Q: The starting design is a 68-residue minibinder against a NUDIX domain-containing protein.

Target: MPTPPLLGAGVIVPSTDGRHVLIGRRTTPGEPPTWSLPGGKVDQPGESFEQAAARELAEETGLQLPAAEMRVLAMLLDHATGRARLTAAVLAPPSDAPARNLEPHNCAGWERVPVGALPTPMFLPSGLVLASWLPSAPFPLDGAFRYPVG

Starting binder: MKKYENLKFSKIYLEKLKEMLEILKKKVKNGDFNPVGDDEEAKKIAKEEIEADIELLEYIIKYAEKNL

Co-folded model of the target and the binder:
Amino acid sequence: MPTPPLLGAGVIVPSTDGRHVLIGRRTTPGEPPTWSLPGGKVDQPGESFEQAAARELAEETGLQLPAAEMRVLAMLLDHATGRARLTAAVLAPPSDAPARNLEPHNCAGWERVPVGALPTPMFLPSGLVLASWLPSAPFPLDGAFRYPVG
Amino acid sequence: MKKYENLKFSKIYLEKLKEMLEILKKKVKNGDFNPVGDDEEAKKIAKEEIEADIELLEYIIKYAEKNL
Repeated sequence: MPTPPLLGAGVIVPSTDGRHVLIGRRTTPGEPPTWSLPGGKVDQPGESFEQAAARELAEETGLQLPAAEMRVLAMLLDHATGRARLTAAVLAPPSDAPARNLEPHNCAGWERVPVGALPTPMFLPSGLVLASWLPSAPFPLDGAFRYPVG
Repeated sequence: MKKYENLKFSKIYLEKLKEMLEILKKKVKNGDFNPVGDDEEAKKIAKEEIEADIELLEYIIKYAEKNL
């Protein structure tokens, strides 16, 4: 039987002036760190992409941004890990509220980084999500499909 | 399993997933795989990846429709 499909949401939280975006450093002891957006699997009963984005953001950072103000920009298919993965690129309302590090064994912290200086290495789905918001972002779509919603 | 048993999307997003599925099915029918590279192995991999995408989308749509 196939393993469960990979279905997720990556959450873009811009600063109110649009010049920064919330990015975290994901760490596991003994592994190289990578940078990523807040987000996770869409895996709660009856949950939409927007609800998963709001829930994961709150769980990881404590930011309480309403799902009703989330917008799905694109749906992305990639195979970077050898399995098909569907990721919703979710744009949150802008916020300058401080992010907390509520899952510290998975994350070294959250930073607002300039949109012109996105860090590397970037977790591939996060890079694809960012490219849906910032078309000039340096994350090419080779081997992935992006389907704009709207 | 309950993980995707009650998966719900808005009607708009479900229709967009169906549009994605039809695009991918047409690509397979037409042999349009957009490989990364131009050799026969790259074409084979691209076809297999589109076929896996179709499988994924069919799975997601099936369970989402049960909850509209």

How does it sit?

A: All structures and binding outcomes here are computed predictions, not measurements. The binder's opening loop runs along target P5, L7, P45, G46 and F49. On helix 1, Y13 nestles among target F49, E50, V72, M75 and V149, while M20 meets target M75, L77 and Y147. Helix 2 covers target H79 and L86.

Q: How does K27S+A52R look for binding?

A: Very poor: predicted binding deteriorates sharply. Originally, helix 1's K27 grazes target F145, and helix 2's A52 grazes target H79 and A84. The mutant has no reliable pose, and such light contacts don't explain why.

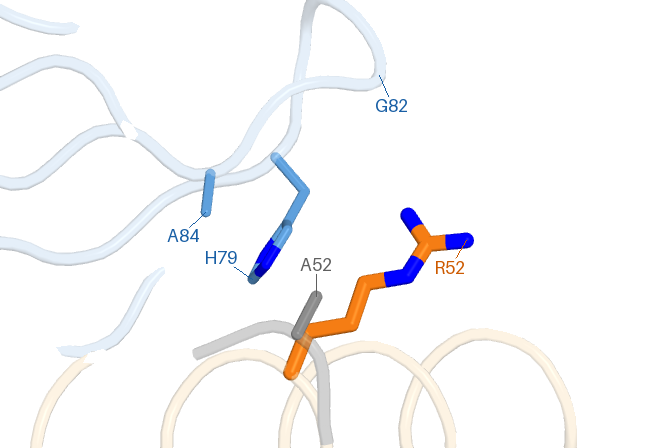
A52R near target H79, G82 and A84, with the old side chain gray, the new orange and target residues blue. The close-ups each come from a single predicted structure, whose polar contacts are dashed; some don't hold up in repeat predictions, and the text doesn't count them.

Q: Is F9E+L56M bad news for binding?

A: Yes, predicted binding is far worse. Loop residue F9 rests on target F49, and helix 2's L56 on target P5, A84, R85 and L86. The mutant cannot be placed confidently; charge beside an aromatic ring may hurt, as may losing leucine's shape.

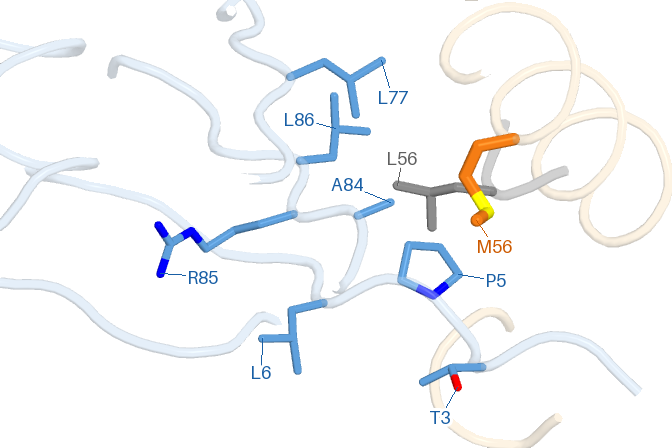
L56M among target P5, A84, R85 and L86.

Q: Should I worry that Y13N+Y59R might wreck binding?

A: Yes, binding is predicted to worsen greatly, with no dependable pose. Gone are the Y13 ring, whose hydroxyl hydrogen-bonds to target E50, and helix 2's Y59 ring against target P5. Either loss could matter.

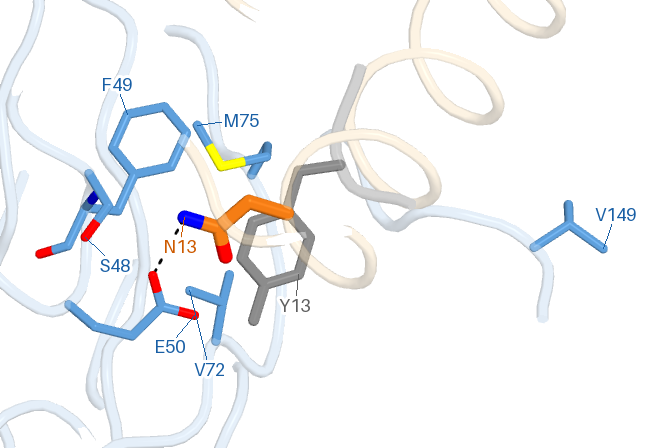
Y13N among target F49, E50, V72 and M75.

Q: Does Y4L+I50T strengthen or weaken the complex?

A: It strengthens the modelled complex and becomes the running best. In the loop, L4 keeps target P5 but loses tyrosine's hydrogen bond to that backbone and its contact with target L7. Position 50 in helix 2 makes no lasting contact either way. Binder L57 gains target L77, which may help, though neither edit is isolated.

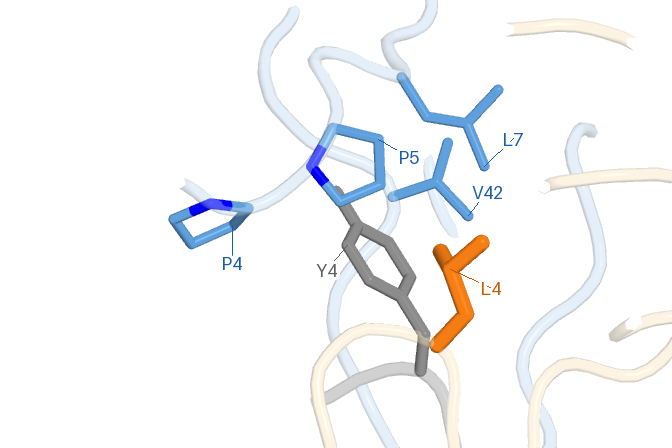
Y4L beside target P5 and L7.

Q: How does I12F+A52E look on top of that?

A: Promising: predicted binding improves, making this the running best. On helix 1, F12 reaches target V149, where isoleucine has no steady contact. E52 lies against target H79 and hydrogen-bonds to it, which alanine's side chain cannot. Either gain may contribute.

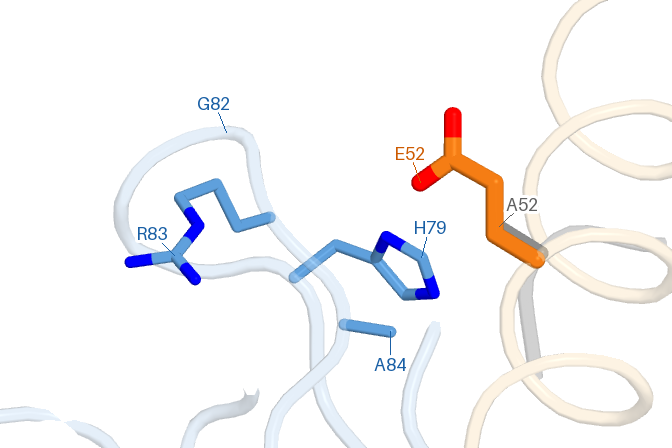
A52E beside target H79 and A84.

Q: Is F9S+Y13H+L24E bad news?

A: Yes, predicted binding falls steeply, and no trustworthy pose emerges. In the running best, F9 and Y13 both touch target F49, while helix 1's L24 touches target F145. Polar replacements probably suit these oily surfaces poorly.

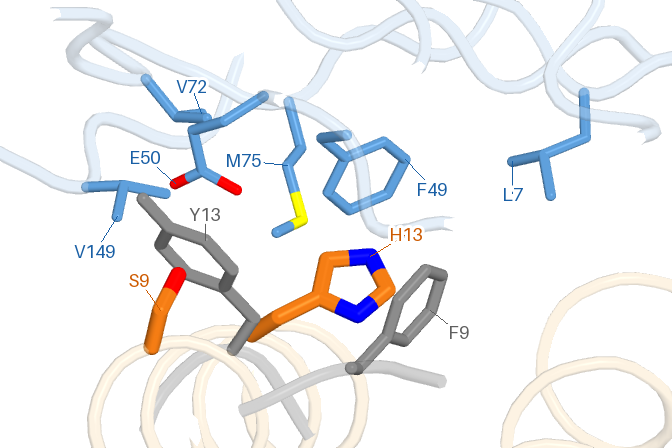
Y13H+F9S laid onto the earlier pose, near target L7, F49 and E50.

Q: Might E49N+I60L wreck binding?

A: No, it seems to leave predicted binding alone, so the running best stands. On helix 2, N49 keeps glutamate's contacts with target H79 and adds a hydrogen bond, while position 60 trades target L86 for target L7. Binder L17 and D53 lose some packing, possibly offsetting the gains.

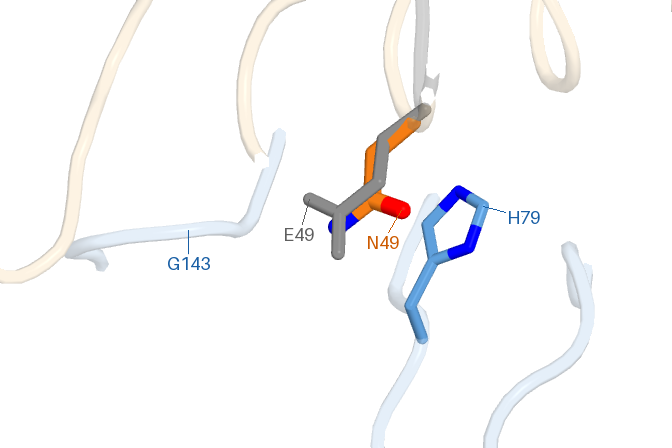
E49N near target H79 and G143.

Q: Does Y13N+E52Q strengthen or weaken the complex?

A: It is predicted to weaken it. N13 still hydrogen-bonds to target E50 but loses the ring's packing, suggesting that this bond alone is insufficient. Q52 also loses the hydrogen bond to target H79, so the cause stays uncertain.

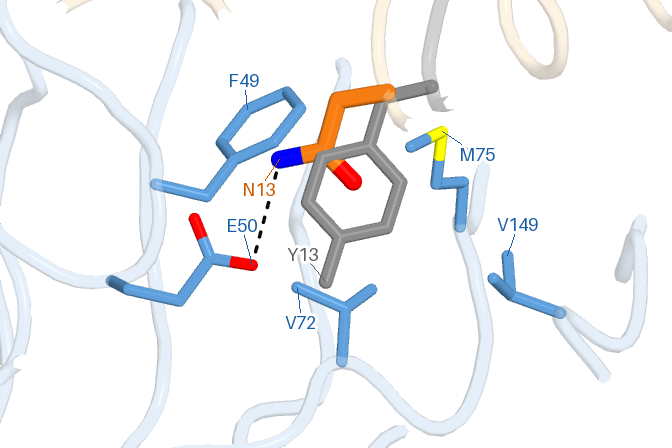
Y13N near target F49, E50 and M75.

Q: How does L4Y+N30D+E49N look?

A: Unremarkable, with predicted binding about unchanged. Y4 adds hydrogen bonds to the target backbone at P5 and L7, and N49 bonds further to target H79. Helix 1's position 30 stays off the interface. Binder L17 and D53 again lose packing, and nothing is kept.

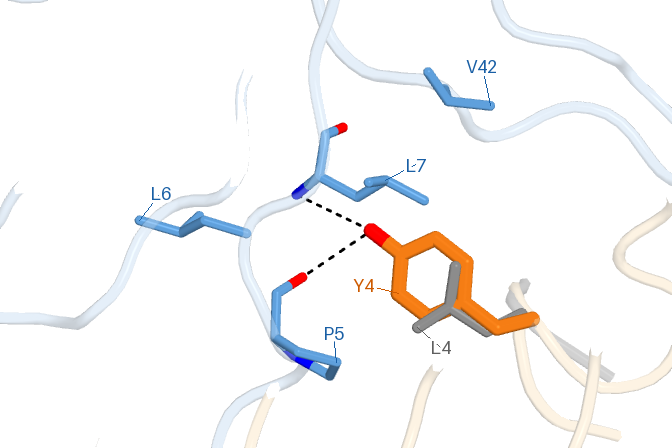
L4Y beside target P5, L6 and L7.

Q: Is Y13E+E52A+D53A bad news?

A: Yes, predicted binding is much worse, without a credible pose. The alanines remove helix 2 side chains that hydrogen-bond to target H79, and E13 would put an acid beside target E50. Both changes plausibly hurt.

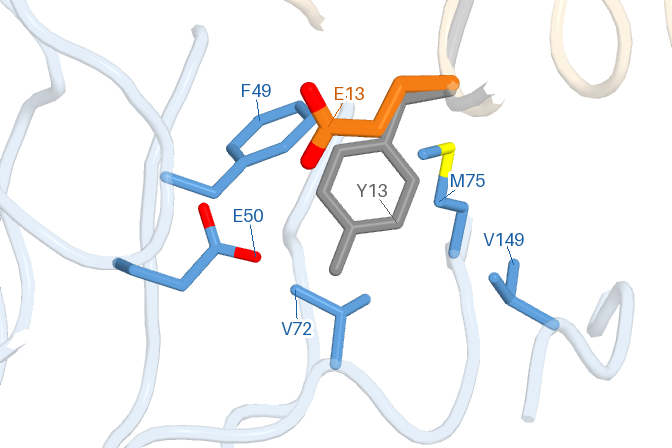
Y13E laid onto the earlier pose, near target F49, E50 and M75.

Q: Should I worry about L4Y+N6G+Y59F?

A: No, predicted binding holds level, and the running best stays. Y4 and F59 both keep touching target P5, so the hydroxyl at 59 looks dispensable. Loop residue G6 loses asparagine's packing against target P45 but hydrogen-bonds backbone to backbone with target G46 and now E47.

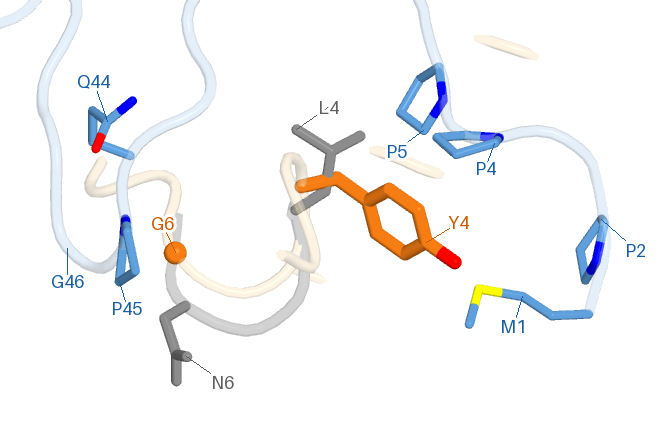
L4Y+N6G near target P5, P45 and G46.

Q: Does N6D+F9L+E49N strengthen or weaken the complex?

A: It strengthens the predicted complex and becomes the running best. D6 preserves asparagine's contacts, L9 keeps target F49 while releasing target L7, and N49 adds its hydrogen bond to target H79. Binder M1 gains target V42 and D43. Earlier mutants containing E49N come out level, so the loop edits may matter, but neither is tested alone.

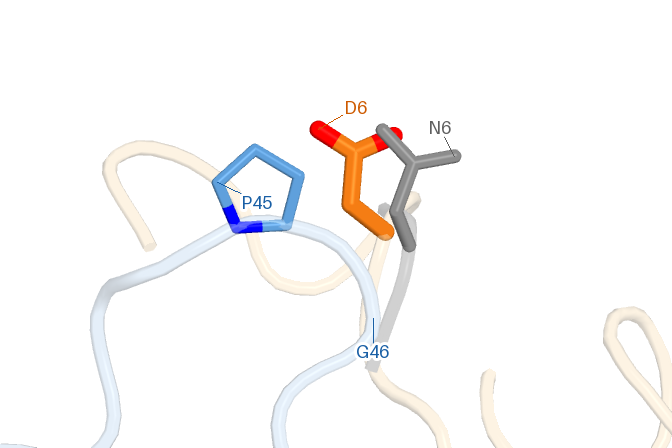
N6D beside target P45 and G46.

Q: How does M1Y+Y13E look?

A: Poor; predicted binding deteriorates. At the binder's tip, Y1 touches target P4 instead of target L7, V42 and D43. E13 gives up tyrosine's packing and hydrogen bond and sits near target E50, where like charges probably repel.

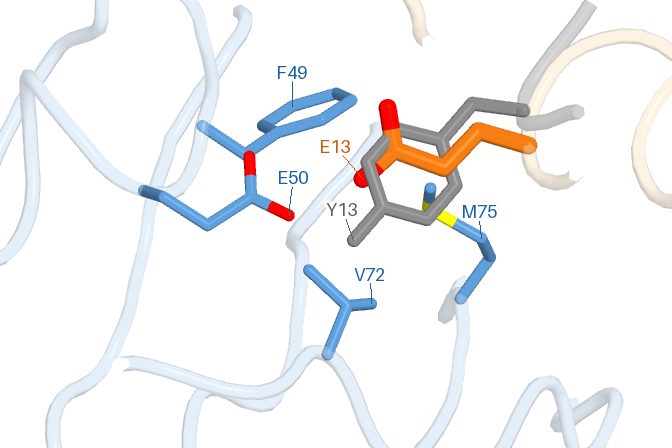
Y13E among target F49, E50, V72 and M75.

Q: Is L4Y+E15K+D39S bad news?

A: Neither good nor bad for predicted binding, so it isn't kept. Position 15 in helix 1 and loop position 39 make no steady contact before or after. Y4 regains hydrogen bonds to the target backbone while binder M1 leaves target V42 and D43, perhaps an even trade.

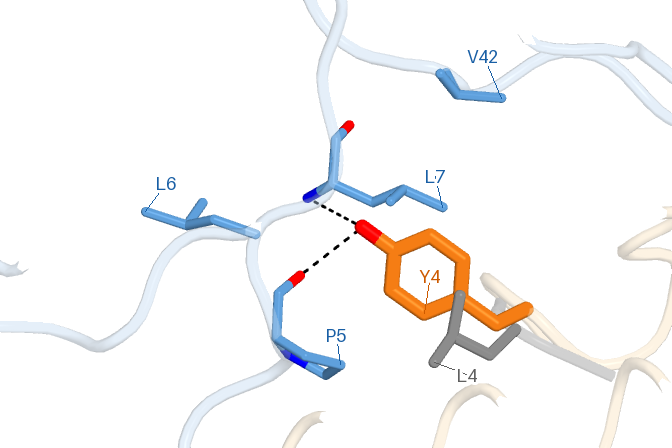
L4Y near target P5, L7 and V42.

Q: Could L24D+N49S+L56A wreck binding?

A: Yes, binding is predicted to worsen severely, and the pose shifts. D24 loses target F145, S49 loses the hydrogen bonds to target H79, and A56 only brushes target P5 and A84. Both helices give up contacts, so no single edit takes the blame.

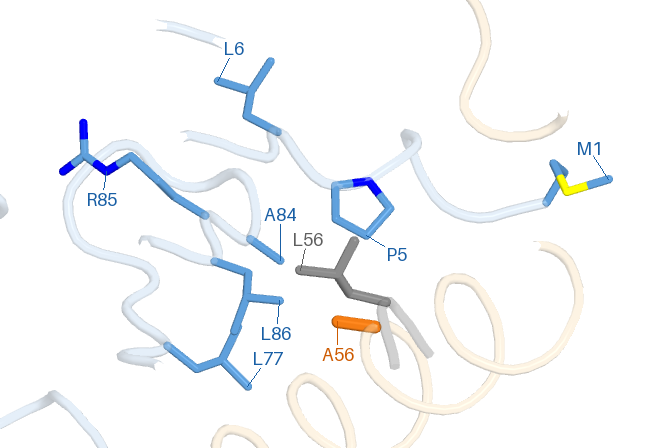
L56A among target P5, A84, R85 and L86.

Q: Does N49S+I60Y strengthen or weaken the complex?

A: It greatly weakens the modelled complex, leaving the pose uncertain. Serine may be too short to replace asparagine at target H79, and tyrosine may be too bulky where isoleucine meets target L86.

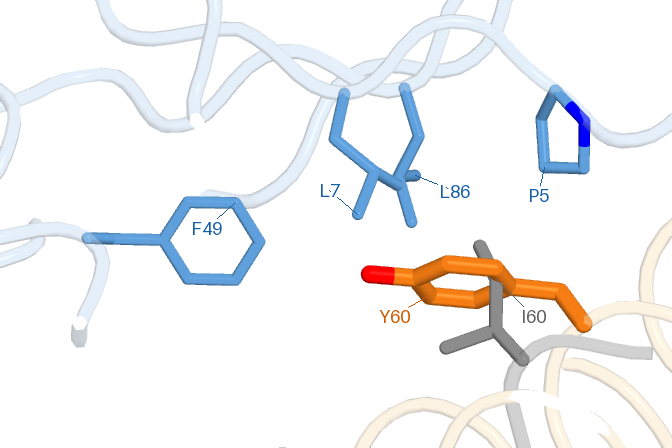
I60Y near target L7, F49 and L86.

Q: How does L4Y+K27N look?

A: Poor; predicted binding declines. Y4 adds contacts around target P5, but binder M1 loses target V42 and D43, and binder D6 loses its backbone bond to target G46. N27 drops lysine's light touch on target F145. Other L4Y mutants come out level, which casts suspicion on K27N without proving it.

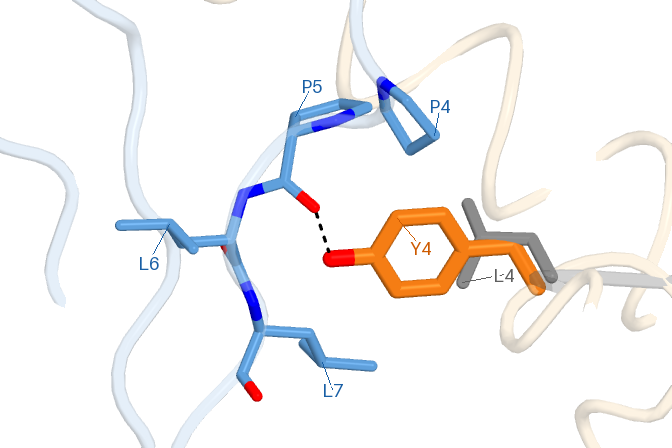
L4Y beside target P4, P5 and L7.

Q: Is M20V+N34Q bad news?

A: Yes, predicted binding is far worse. V20 keeps target F145 and Y147 but no longer reaches target M75 and L77, and binder L57 loses its packing too. Loop position 34 only skims the target around A144 either way, so the shorter valine is the likelier cause.

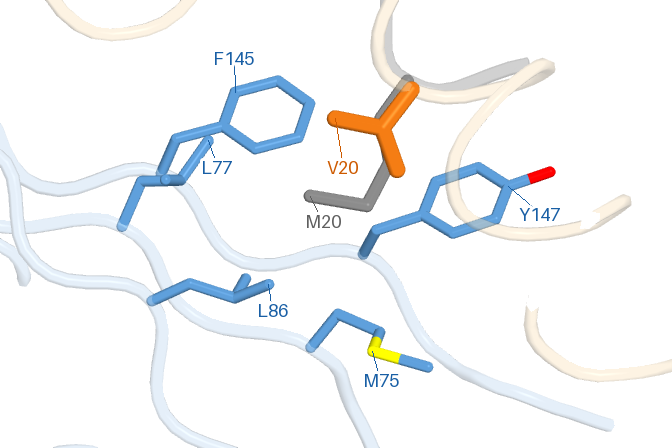
M20V among target M75, L77, F145 and Y147.

Q: Which design is best overall?

A: The one carrying Y4L+N6D+F9L+I12F+E49N+I50T+A52E. It is predicted to bind far better than the start, with a confidently modelled interface.

Final binder: MKKLEDLKLSKFYLEKLKEMLEILKKKVKNGDFNPVGDDEEAKKIAKENTEEDIELLEYIIKYAEKNL

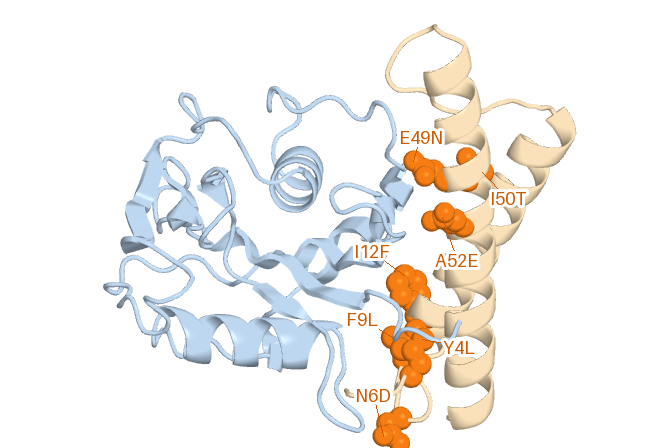
The final complex, with the target pale blue, the binder pale orange and side chains that differ from the start as orange spheres.

Q: What does this target want from a binder?

A: The predictions favor broad hydrophobic coverage. On helix 1, that means tyrosine at 13, packing around target F49 and bonding to target E50; a long, flexible methionine at 20, spanning target M75, L77, F145 and Y147; and leucine at 24 against target F145. On helix 2, they favor aliphatic side chains at 56, 57 and 60 around target L86, with N49, E52 and D53 as polar partners for target H79. Leucine suffices at loop positions 4 and 9.

Because the edits come in groups, these preferences are inferences. The predictions argue against polar replacements at binder positions 9, 13 and 24, shorter side chains at 20, 27, 49 and 56, and a bulky ring at 60.